The target was a bacterial LSM domain-containing protein, possibly represented here by a single domain. Its binding site combined a hydrophobic patch, formed by helix and strand residues, with a charged rim.

Target sequence: MQDSKSTYKKEYRNITIRTTDGSTLQGKVNIGIKERVSDIFTKTENPFIVLLDAEHRDGSGKVLFVNKRNIVWVEPGDQ

The binder was an antibody Fv with a heavy chain (HC) and a light chain (LC).

Starting design: VH: EVQLVESGGGLIQPGGSLRLSCAASGLDIEESIMHWVRQAPGKGLEWVSVLDILLRTHYADSVKGRFTISRNNSKNTLYLQMNSLRAEDTAIYYCARQRGFQFASWGQGTLVTVSS VL: DIQMTQSPSSVSASVGDRVTITCRASQGINNDLAWYQQKPGKAPQLLIYAASNLQSGVPPRFSGSGSGTDFTLTITSLQPEDFASYYCQQLYDYGHYTFGGGTKVEIK

Predicted structure:
């Protein structure tokens, strides 16, 4: 019940992600009512993040499900 | 604009401890990947440590076990706790913010001198 | 750790000269390499990121090239303000972002 209310709120942040396979991914995450990108990683139990409009060096906009355990670093875009 | 200002350097005897501070403005340290880099007098740059937005840390082998990187989000300040200091730790210590594949912003540095 | 071997360690040059500085990585680092300029008593300043992209405000006489293990910084017409030390840095191995040993560019 609580989660369904939060999923109706859309607040997007640009992020860059480095993955364990050496890829660099750029896209948007929906942080909902959270204030910070790091909250997606520290305040949720979902092992995946959903990266919208995802791009990497050779790609075009996609939706990617990225396993948190495969993330080397995360860089939020400046607001 | 981003500004980083280091402080806390000084003269210390071998075996002593010192805590460096890096006060940030124009960025949110809680959402930044932050590094310490040092430079011994007349020598090159040496990477020291990183703290990421998930509080994961890494250290150069030369300081591992003696130095601890941390931050205080409410003060927007990065720290480097340096214990068991040695003469070879004498250097100017810089803090820097990573953006992508580069250190885009650097502080002016703070000098640490370790000598008897 | 990825070792970054930078050469030469110093070069004496005149205004107008072409200066070439190289970095070699001990393993492939794709194009995850930055070049910095440092003047005496100052913090390093970014010149080139991702091996070949010129940072905003950096004069076009600076250029970077290379990928994999071999990288080059070129200054095509040395100016008085370019007498400084230059460092490469790999940003491939998160948690151990090592620097090259540096190159001092001096007045001949």
């Amino acid at each position: 019940m609580q989660d369904s209310k939060s999923t109706y709120k859309k607040e997007y942040r640009n992020i860059t992600i480095r993955t364990t396979d050496g890829s660099t991914l750029q896209g948007k995450v929906n942080i909902g009512i959270k204030e910070r990108v790091s909250d997606i990683f520290t305040k949720t139990e979902n092992p995946f993040i959903v990266l919208l409009d995802a791009e990497h060096r050779d790609g075009s906009g996609k939706v990617l499900f990225v396993n948190k355990r495969n993330i080397v670093w995360v860089e939020p875009g400046d607001q | 604009e981003v500004q980083l200002v280091e402080s806390g350097g000084g003269l210390i005897q071998p075996g002593g401890s010192l805590r460096l501070s890096c006060a940030a403005s124009g960025l949110d340290i809680e959402e930044s990947i932050m590094h310490w880099v040092r430079q011994a007098p007349g020598k090159g740059l040496e990477w020291v440590s990183v703290l990421d937005i998930l509080l994961r840390t890494h250290y150069a082998d030369s300081v591992k076990g003696r130095f601890t990187i941390s931050r205080n989000n409410s003060k927007n300040t990065l720290y480097l706790q340096m214990n068991s200091l040695r003469a070879e730790d004498t250097a100017i210590y810089y803090c820097a913010r990573q953006r992508g594949f580069q250190f885009a912003s650097w502080g002016q540095g703070t000098l640490v001198t370790v000598s008897s | 750790d990825i070792q970054m071997t930078q050469s030469p360690s110093s070069v004496s040059a005149s205004v107008g000269d072409r200066v070439t500085i190289t970095c070699r990585a001990s393993q492939g680092i794709n194009n995850d390499l930055a070049w910095y300029q440092q003047k005496p008593g100052k913090a390093p300043q970014l010149l080139i990121y991702a091996a070949s992209n010129l940072q905003s405000g950096v004069p076009p006489r600076f250029s970077g090239s290379g990928s994999g293990t071999d990288f080059t910084l070129t200054i095509t017409s040395l100016q008085p303000e370019d007498f400084a030390s230059y460092y490469c840095q790999q940003l491939y191995d998160y948690g151990h972002y090592t620097f090259g040993g540096g190159t001092k560019v001096e007045i001949k």

Numbering is sequential along each chain, and residues without an HC or LC label belong to the target. The patch included Phe41, Val72, Trp73 and Val74, and the rim Arg18, Arg36, Glu75 and Asp78. All structures and binding effects described here were inferred by computation rather than measured. Each design was made from the running best, initially the starting design.

## Design 1: LC Asn31 to Gly

LC Asn31, in CDR-L1, had no stable contact with the target. Binding was evaluated for its mutation to Gly, which was predicted neither to help nor to hurt. The glycine made no stable contact either. HC Phe101 lost contact with Thr24, and LC Tyr97 its hydrogen bond to Trp73, suggesting that neither interaction mattered much. The mutation was not kept.

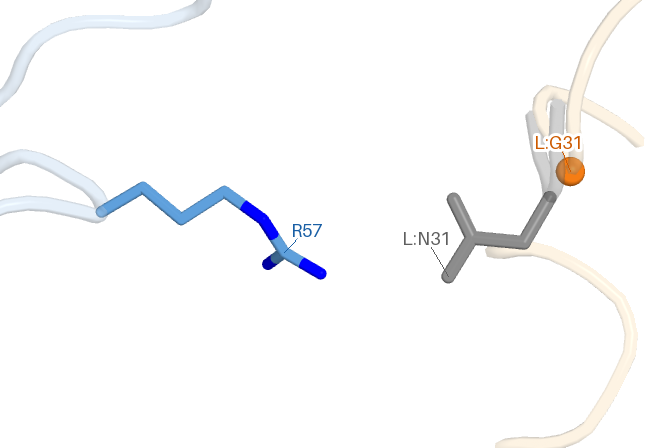
LC Asn31 to Gly is shown with Arg57, with the old side chain in gray, the new in orange and target residues in blue. Throughout, dashed lines are the polar contacts of just the one model drawn; the text follows the consensus of the predictions, so the two can differ.

## Design 2: HC Glu31 to Ile and HC Gly100 to Tyr

HC Glu31, in CDR-H1, formed a salt bridge with Arg13 and lay against Arg36 and Pro76, while the backbone of HC Gly100, in CDR-H3, hydrogen-bonded to Glu75. Carrying both mutations, the binder was predicted to bind far worse than the running best. The complex could not be modelled reliably, and the pair was discarded. Lost charge or added bulk might have been responsible, but the effects could not be separated.

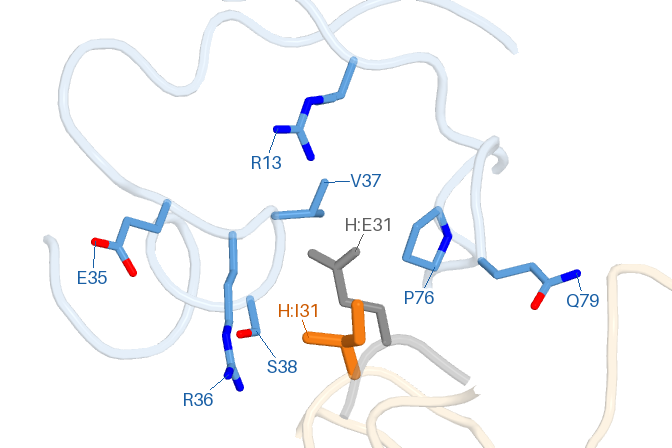
HC Glu31 to Ile is shown with target residues including Arg13, Arg36 and Pro76.

## Design 3: HC Arg97 to Gly

HC Arg97, in CDR-H3, formed a salt bridge with Asp78. Due to its mutation to Gly, the modelled interaction was severely undermined. Glycine made no lasting contact, and among other losses HC Arg99 no longer hydrogen-bonded to the Pro76 backbone. The arginine, which was retained, probably both matched the acidic rim and helped organize its loop.

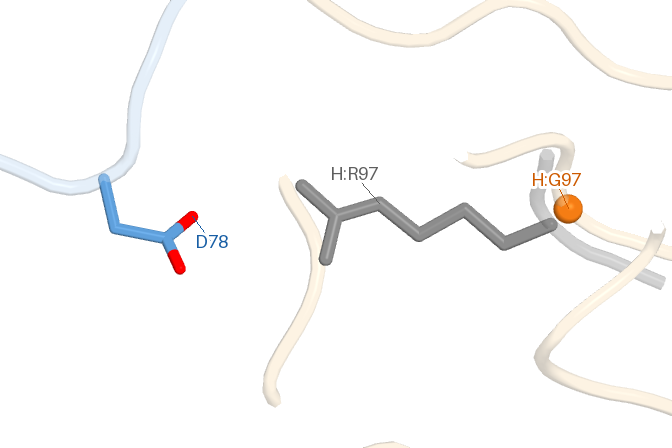
HC Arg97 to Gly is shown with Asp78.

## Design 4: HC Asp52 to Trp

HC Asp52, in CDR-H2, only grazed Val72. Mutation to Trp left the Fv a far weaker binder in the prediction. No reliable bound arrangement emerged, and the mutation was dropped. The large indole may not have fitted, since a residue with little target contact need not have free space around it.

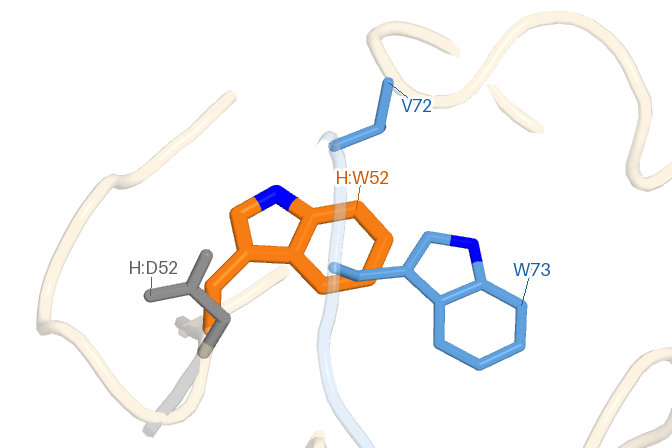
HC Asp52 to Trp is shown with Val72 and Trp73.

## Design 5: LC Asp32 to Glu

LC Asp32, in CDR-L1, formed a salt bridge with Arg18. Binding was computed for its mutation to Glu, which made little difference. The longer side chain kept the bridge, suggesting that the flexible arginine could accommodate either acid. The running best stayed unchanged.

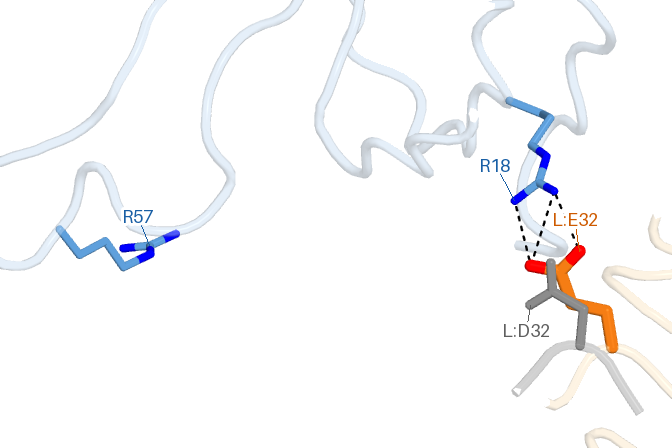
LC Asp32 to Glu is shown with Arg18 and Arg57.

## Design 6: HC Ile33 to His

HC Ile33, in CDR-H1, rested against Trp73. With His in its place, the binder was expected to bind worse than the running best. Histidine hydrogen-bonded to the Val74 backbone but gave up the Trp73 packing, and HC Ile53 lost contact with Ser38. The new polar bond apparently did not repay the lost nonpolar contact, and isoleucine stayed.

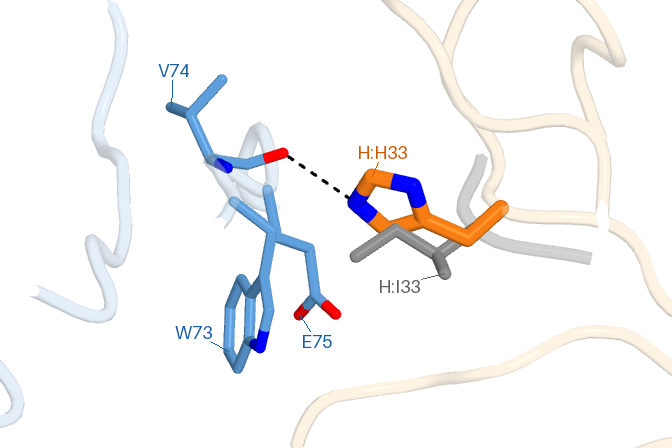
HC Ile33 to His is shown with Trp73, Val74 and Glu75.

## Design 7: HC Arg99 to His

HC Arg99, in CDR-H3, lay along Glu75, formed salt bridges with Glu75 and Asp78, and hydrogen-bonded to the Pro76 backbone. Mutation to His undermined the predicted interaction. Histidine touched and hydrogen-bonded to Glu75 but lost the salt bridges and the backbone bond. Shorter and mostly neutral, it probably could not span this acidic stretch, and it was not kept.

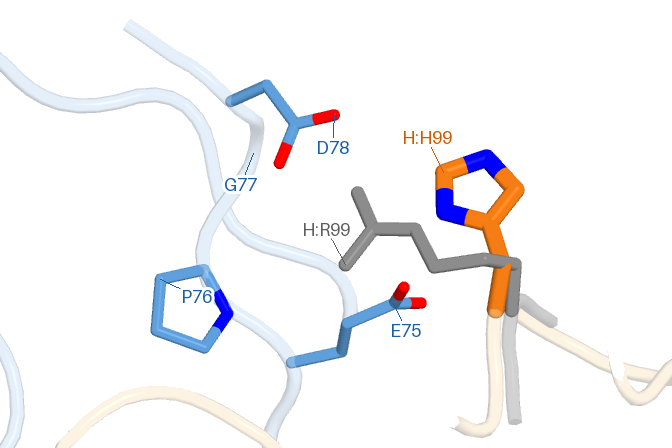
HC Arg99 to His is shown with Glu75, Pro76, Gly77 and Asp78.

## Design 8: HC Arg97 to Lys

HC Arg97, the partner of Asp78, was mutated to Lys. This left the Fv a weaker predicted binder, and arginine was retained. Lysine merely brushed Glu75 and formed no bridge to Asp78, while HC Arg99 lost its Glu75 packing and its bond to Pro76. Together with design 3, this suggested that the position needed arginine's reach or its broad guanidinium group as well as positive charge.

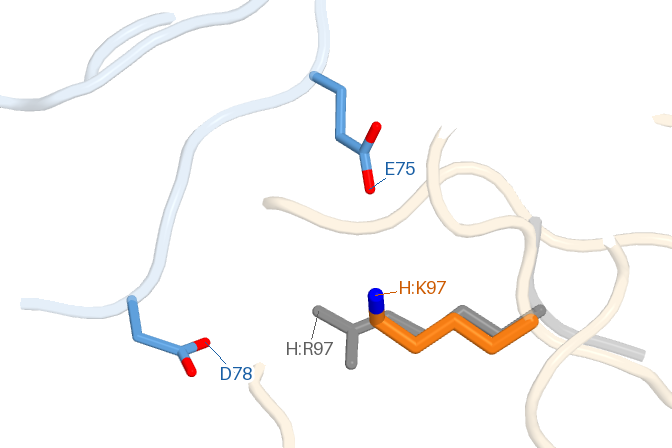
HC Arg97 to Lys is shown with Glu75 and Asp78.

## Design 9: HC Leu54 to Met

HC Leu54, in CDR-H2, sat against Ser38 and Phe41. Binding was evaluated for its mutation to Met, which was predicted to help, and this design became the running best. Methionine kept Phe41 and exchanged Ser38 for Ile71, Trp73 and Val74. Its flexible, unbranched chain probably reached further into the hydrophobic patch.

Elsewhere, HC Glu31 gained contact with Val37 and a hydrogen bond to the Ser38 backbone, while HC Glu30 came close to the similarly charged Asp39. Hydrogen bonds from HC Arg56 to the Val72 backbone and from LC Tyr97 to Trp73 were lost.

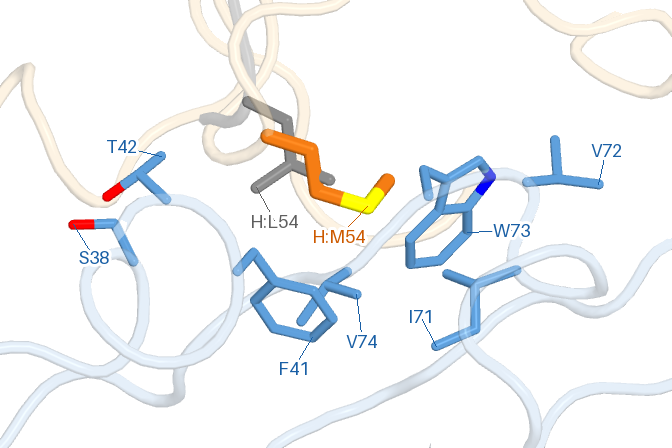
HC Leu54 to Met is shown with target residues including Ser38, Phe41, Ile71, Trp73 and Val74.

## Design 10: HC Glu30 to Gln

HC Glu30, in CDR-H1, leaned on Arg36 and formed a salt bridge with it, while lying near Asp39. Carrying Gln here, the binder was predicted to bind better than the running best, and replaced it. Glutamine still lay against Arg36, now with a hydrogen bond, and made a backbone hydrogen bond with Ser38, although HC Glu31 lost its bridge to Arg13. Relief of repulsion from Asp39, with the new bonds, plausibly outweighed the lost charge pairs.

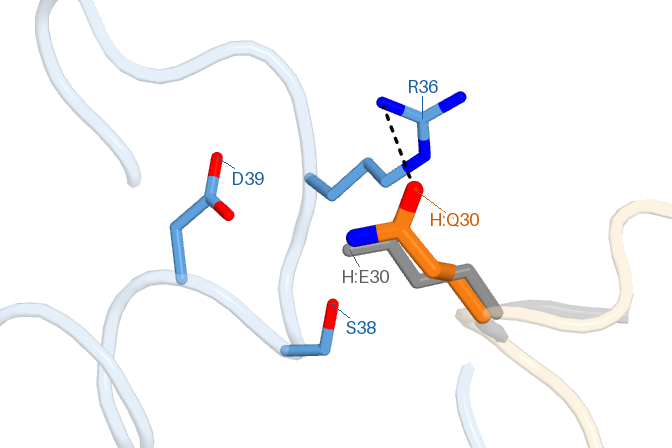
HC Glu30 to Gln is shown with Arg36, Ser38 and Asp39.

## Design 11: HC Arg56 to Lys and LC Asp32 to Glu

HC Arg56, in CDR-H2, now hydrogen-bonded to the backbones of Lys68 and Ile71, and LC Asp32 paired with Arg18. Due to the two mutations together, the modelled interaction was reinforced, and both entered the running best. HC Lys56 kept only the Ile71 bond, LC Glu32 kept the salt bridge, and HC Gln30 lost its hydrogen bond to Arg36.

These contacts did not explain the gain. The LC mutation had been neutral in design 5, but the background had since changed and the HC mutation was never tried alone, so neither could be given the credit.

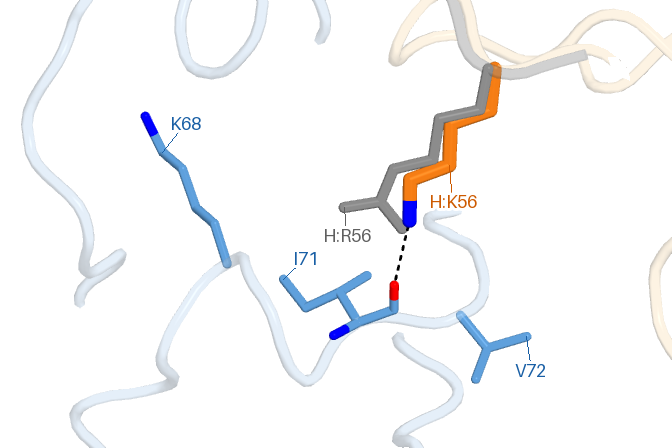
HC Arg56 to Lys is shown with Lys68, Ile71 and Val72.

## Design 12: HC Glu31 to Gly

HC Glu31 by now lay against Arg36, Val37 and Pro76, and hydrogen-bonded to the Val37 and Ser38 backbones and the Ser38 side chain. Mutation to Gly left a much weaker binder in the prediction and was rejected. Glycine only skimmed Pro76, although HC Gln30 regained its bond to Arg36. The glutamate had probably anchored CDR-H1 to the start of the helix, where backbone amides suit a carboxylate.

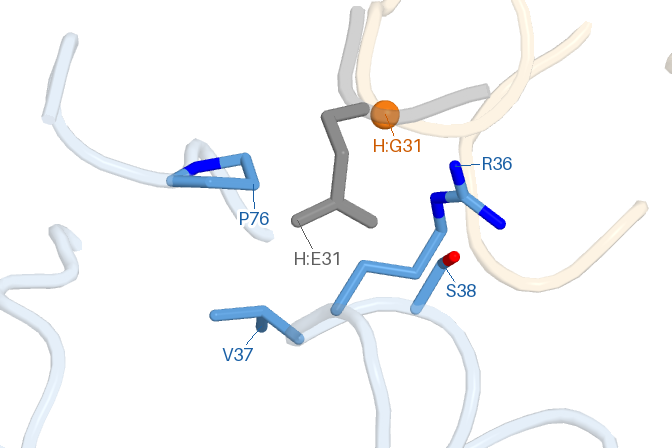
HC Glu31 to Gly is shown with Arg36, Val37, Ser38 and Pro76.

## Design 13: LC Tyr94 to Pro

LC Tyr94, in CDR-L3, covered Val72 and Trp73. When evaluated, its mutation to Pro hurt predicted binding. Proline touched Val72 but not Trp73, probably because its compact ring could not reach both, and it may also have constrained the loop. Tyrosine was retained.

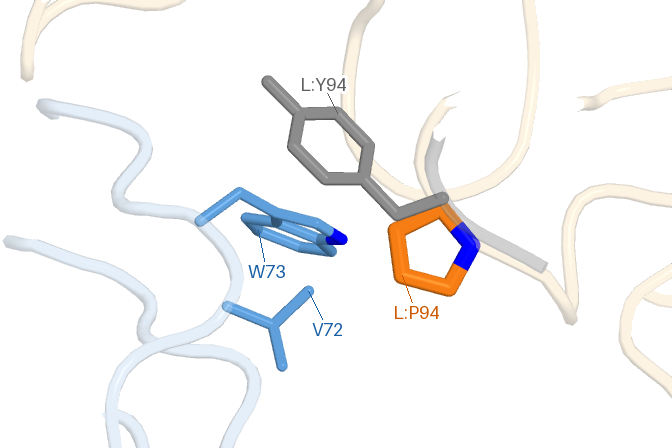
LC Tyr94 to Pro is shown with Val72 and Trp73.

## Design 14: HC Ile53 to Tyr

HC Ile53, in CDR-H2, nestled among Ser38, Val74 and Pro76. Carrying Tyr instead, the binder was computed to bind far worse than the running best, and was set aside. Tyrosine traded Pro76 for Phe41, while HC Met54 lost Ile71 and Trp73, and HC Glu31 lost its bond to the Ser38 side chain. The larger ring appeared to displace well-placed neighbours.

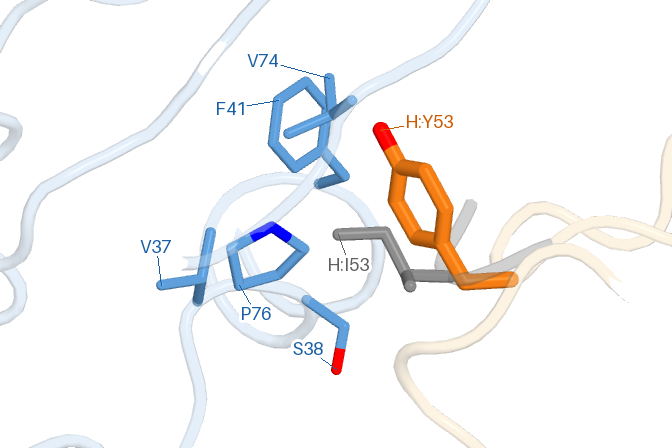
HC Ile53 to Tyr is shown with Val37, Ser38, Phe41, Val74 and Pro76.

## Design 15: LC Tyr94 to Arg

LC Tyr94, lying across Val72 and Trp73, was mutated to Arg. As a result, the predicted interaction was undermined, and the mutation was dropped. Arginine reached Thr20 and Val72 but, like proline, missed Trp73. Length alone seemed a poor substitute for an aromatic ring against the indole.

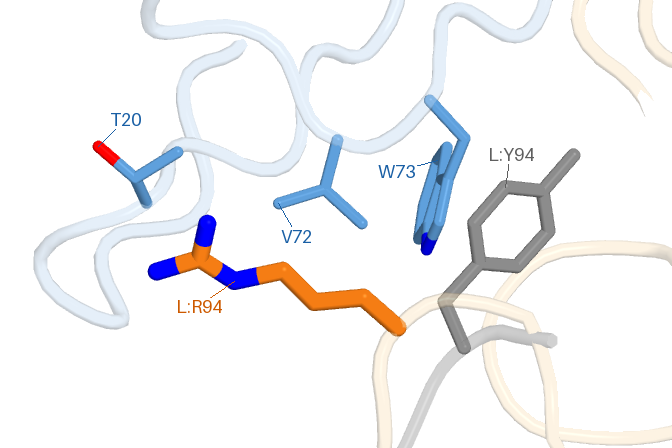
LC Tyr94 to Arg is shown with Thr20, Val72 and Trp73.

## Design 16: HC Ile33 to Thr

HC Ile33, also in contact with Trp73, was mutated to Thr. This left the Fv a weaker binder in the model, and isoleucine stayed. Threonine lost Trp73 and scarcely reached Val74. HC Phe101 also lost contact with Arg18, although HC Gln30 again bonded to Arg36. As with histidine, a more polar side chain apparently could not replace the nonpolar packing.

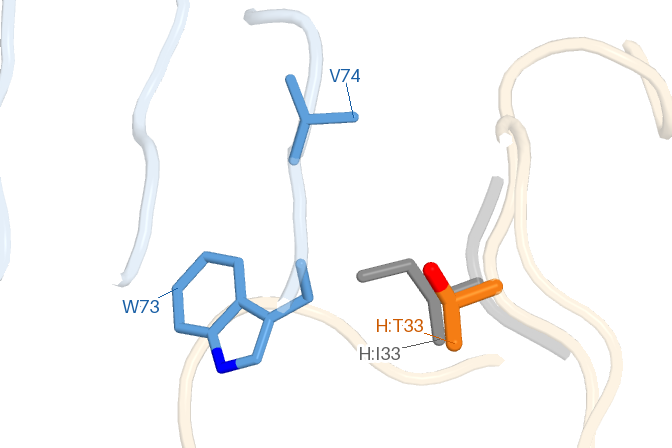
HC Ile33 to Thr is shown with Trp73 and Val74.

## The resulting design

The overall best was design 11, which carried HC Glu30 to Gln, HC Leu54 to Met, HC Arg56 to Lys and LC Asp32 to Glu. It was predicted to bind far better than the starting design, and its interface was modelled with confidence.

Final design: VH: EVQLVESGGGLIQPGGSLRLSCAASGLDIQESIMHWVRQAPGKGLEWVSVLDIMLKTHYADSVKGRFTISRNNSKNTLYLQMNSLRAEDTAIYYCARQRGFQFASWGQGTLVTVSS VL: DIQMTQSPSSVSASVGDRVTITCRASQGINNELAWYQQKPGKAPQLLIYAASNLQSGVPPRFSGSGSGTDFTLTITSLQPEDFASYYCQQLYDYGHYTFGGGTKVEIK

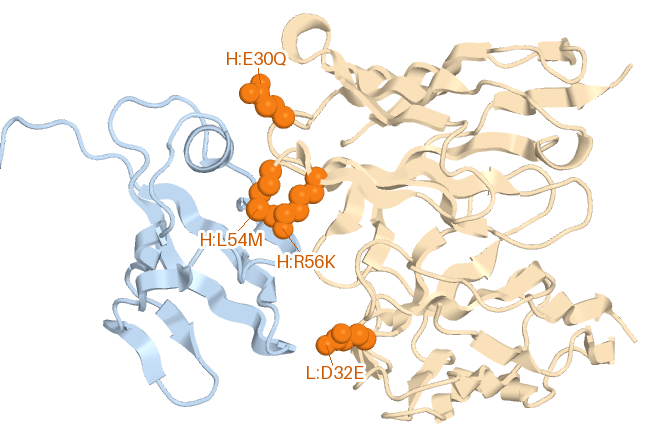
The whole final complex is shown with the target in pale blue, the binder in pale orange and side chains that differ from the start as orange spheres.

On the hydrophobic patch, the predictions favored closely fitted, largely nonpolar side chains: HC Ile33 and aromatic LC Tyr94 against Trp73, compact HC Ile53 beside Val74 and Pro76, and flexible HC Met54 between Phe41 and the strand. HC Phe101 also covered Trp73, though it was never varied.

At the rim, they favored HC Arg97 and HC Arg99 facing the acidic stretch from Glu75 to Asp78, HC Glu31 against the helix, neutral HC Gln30 near Asp39, and an acid at LC position 32 opposite Arg18. HC Lys56, bonded to the Ile71 backbone, was favored in combination with LC Glu32. The predictions argued against bulky rings at HC positions 52 and 53, glycine at HC position 31, shorter replacements for either CDR-H3 arginine, and mutations that gave up packing against Trp73.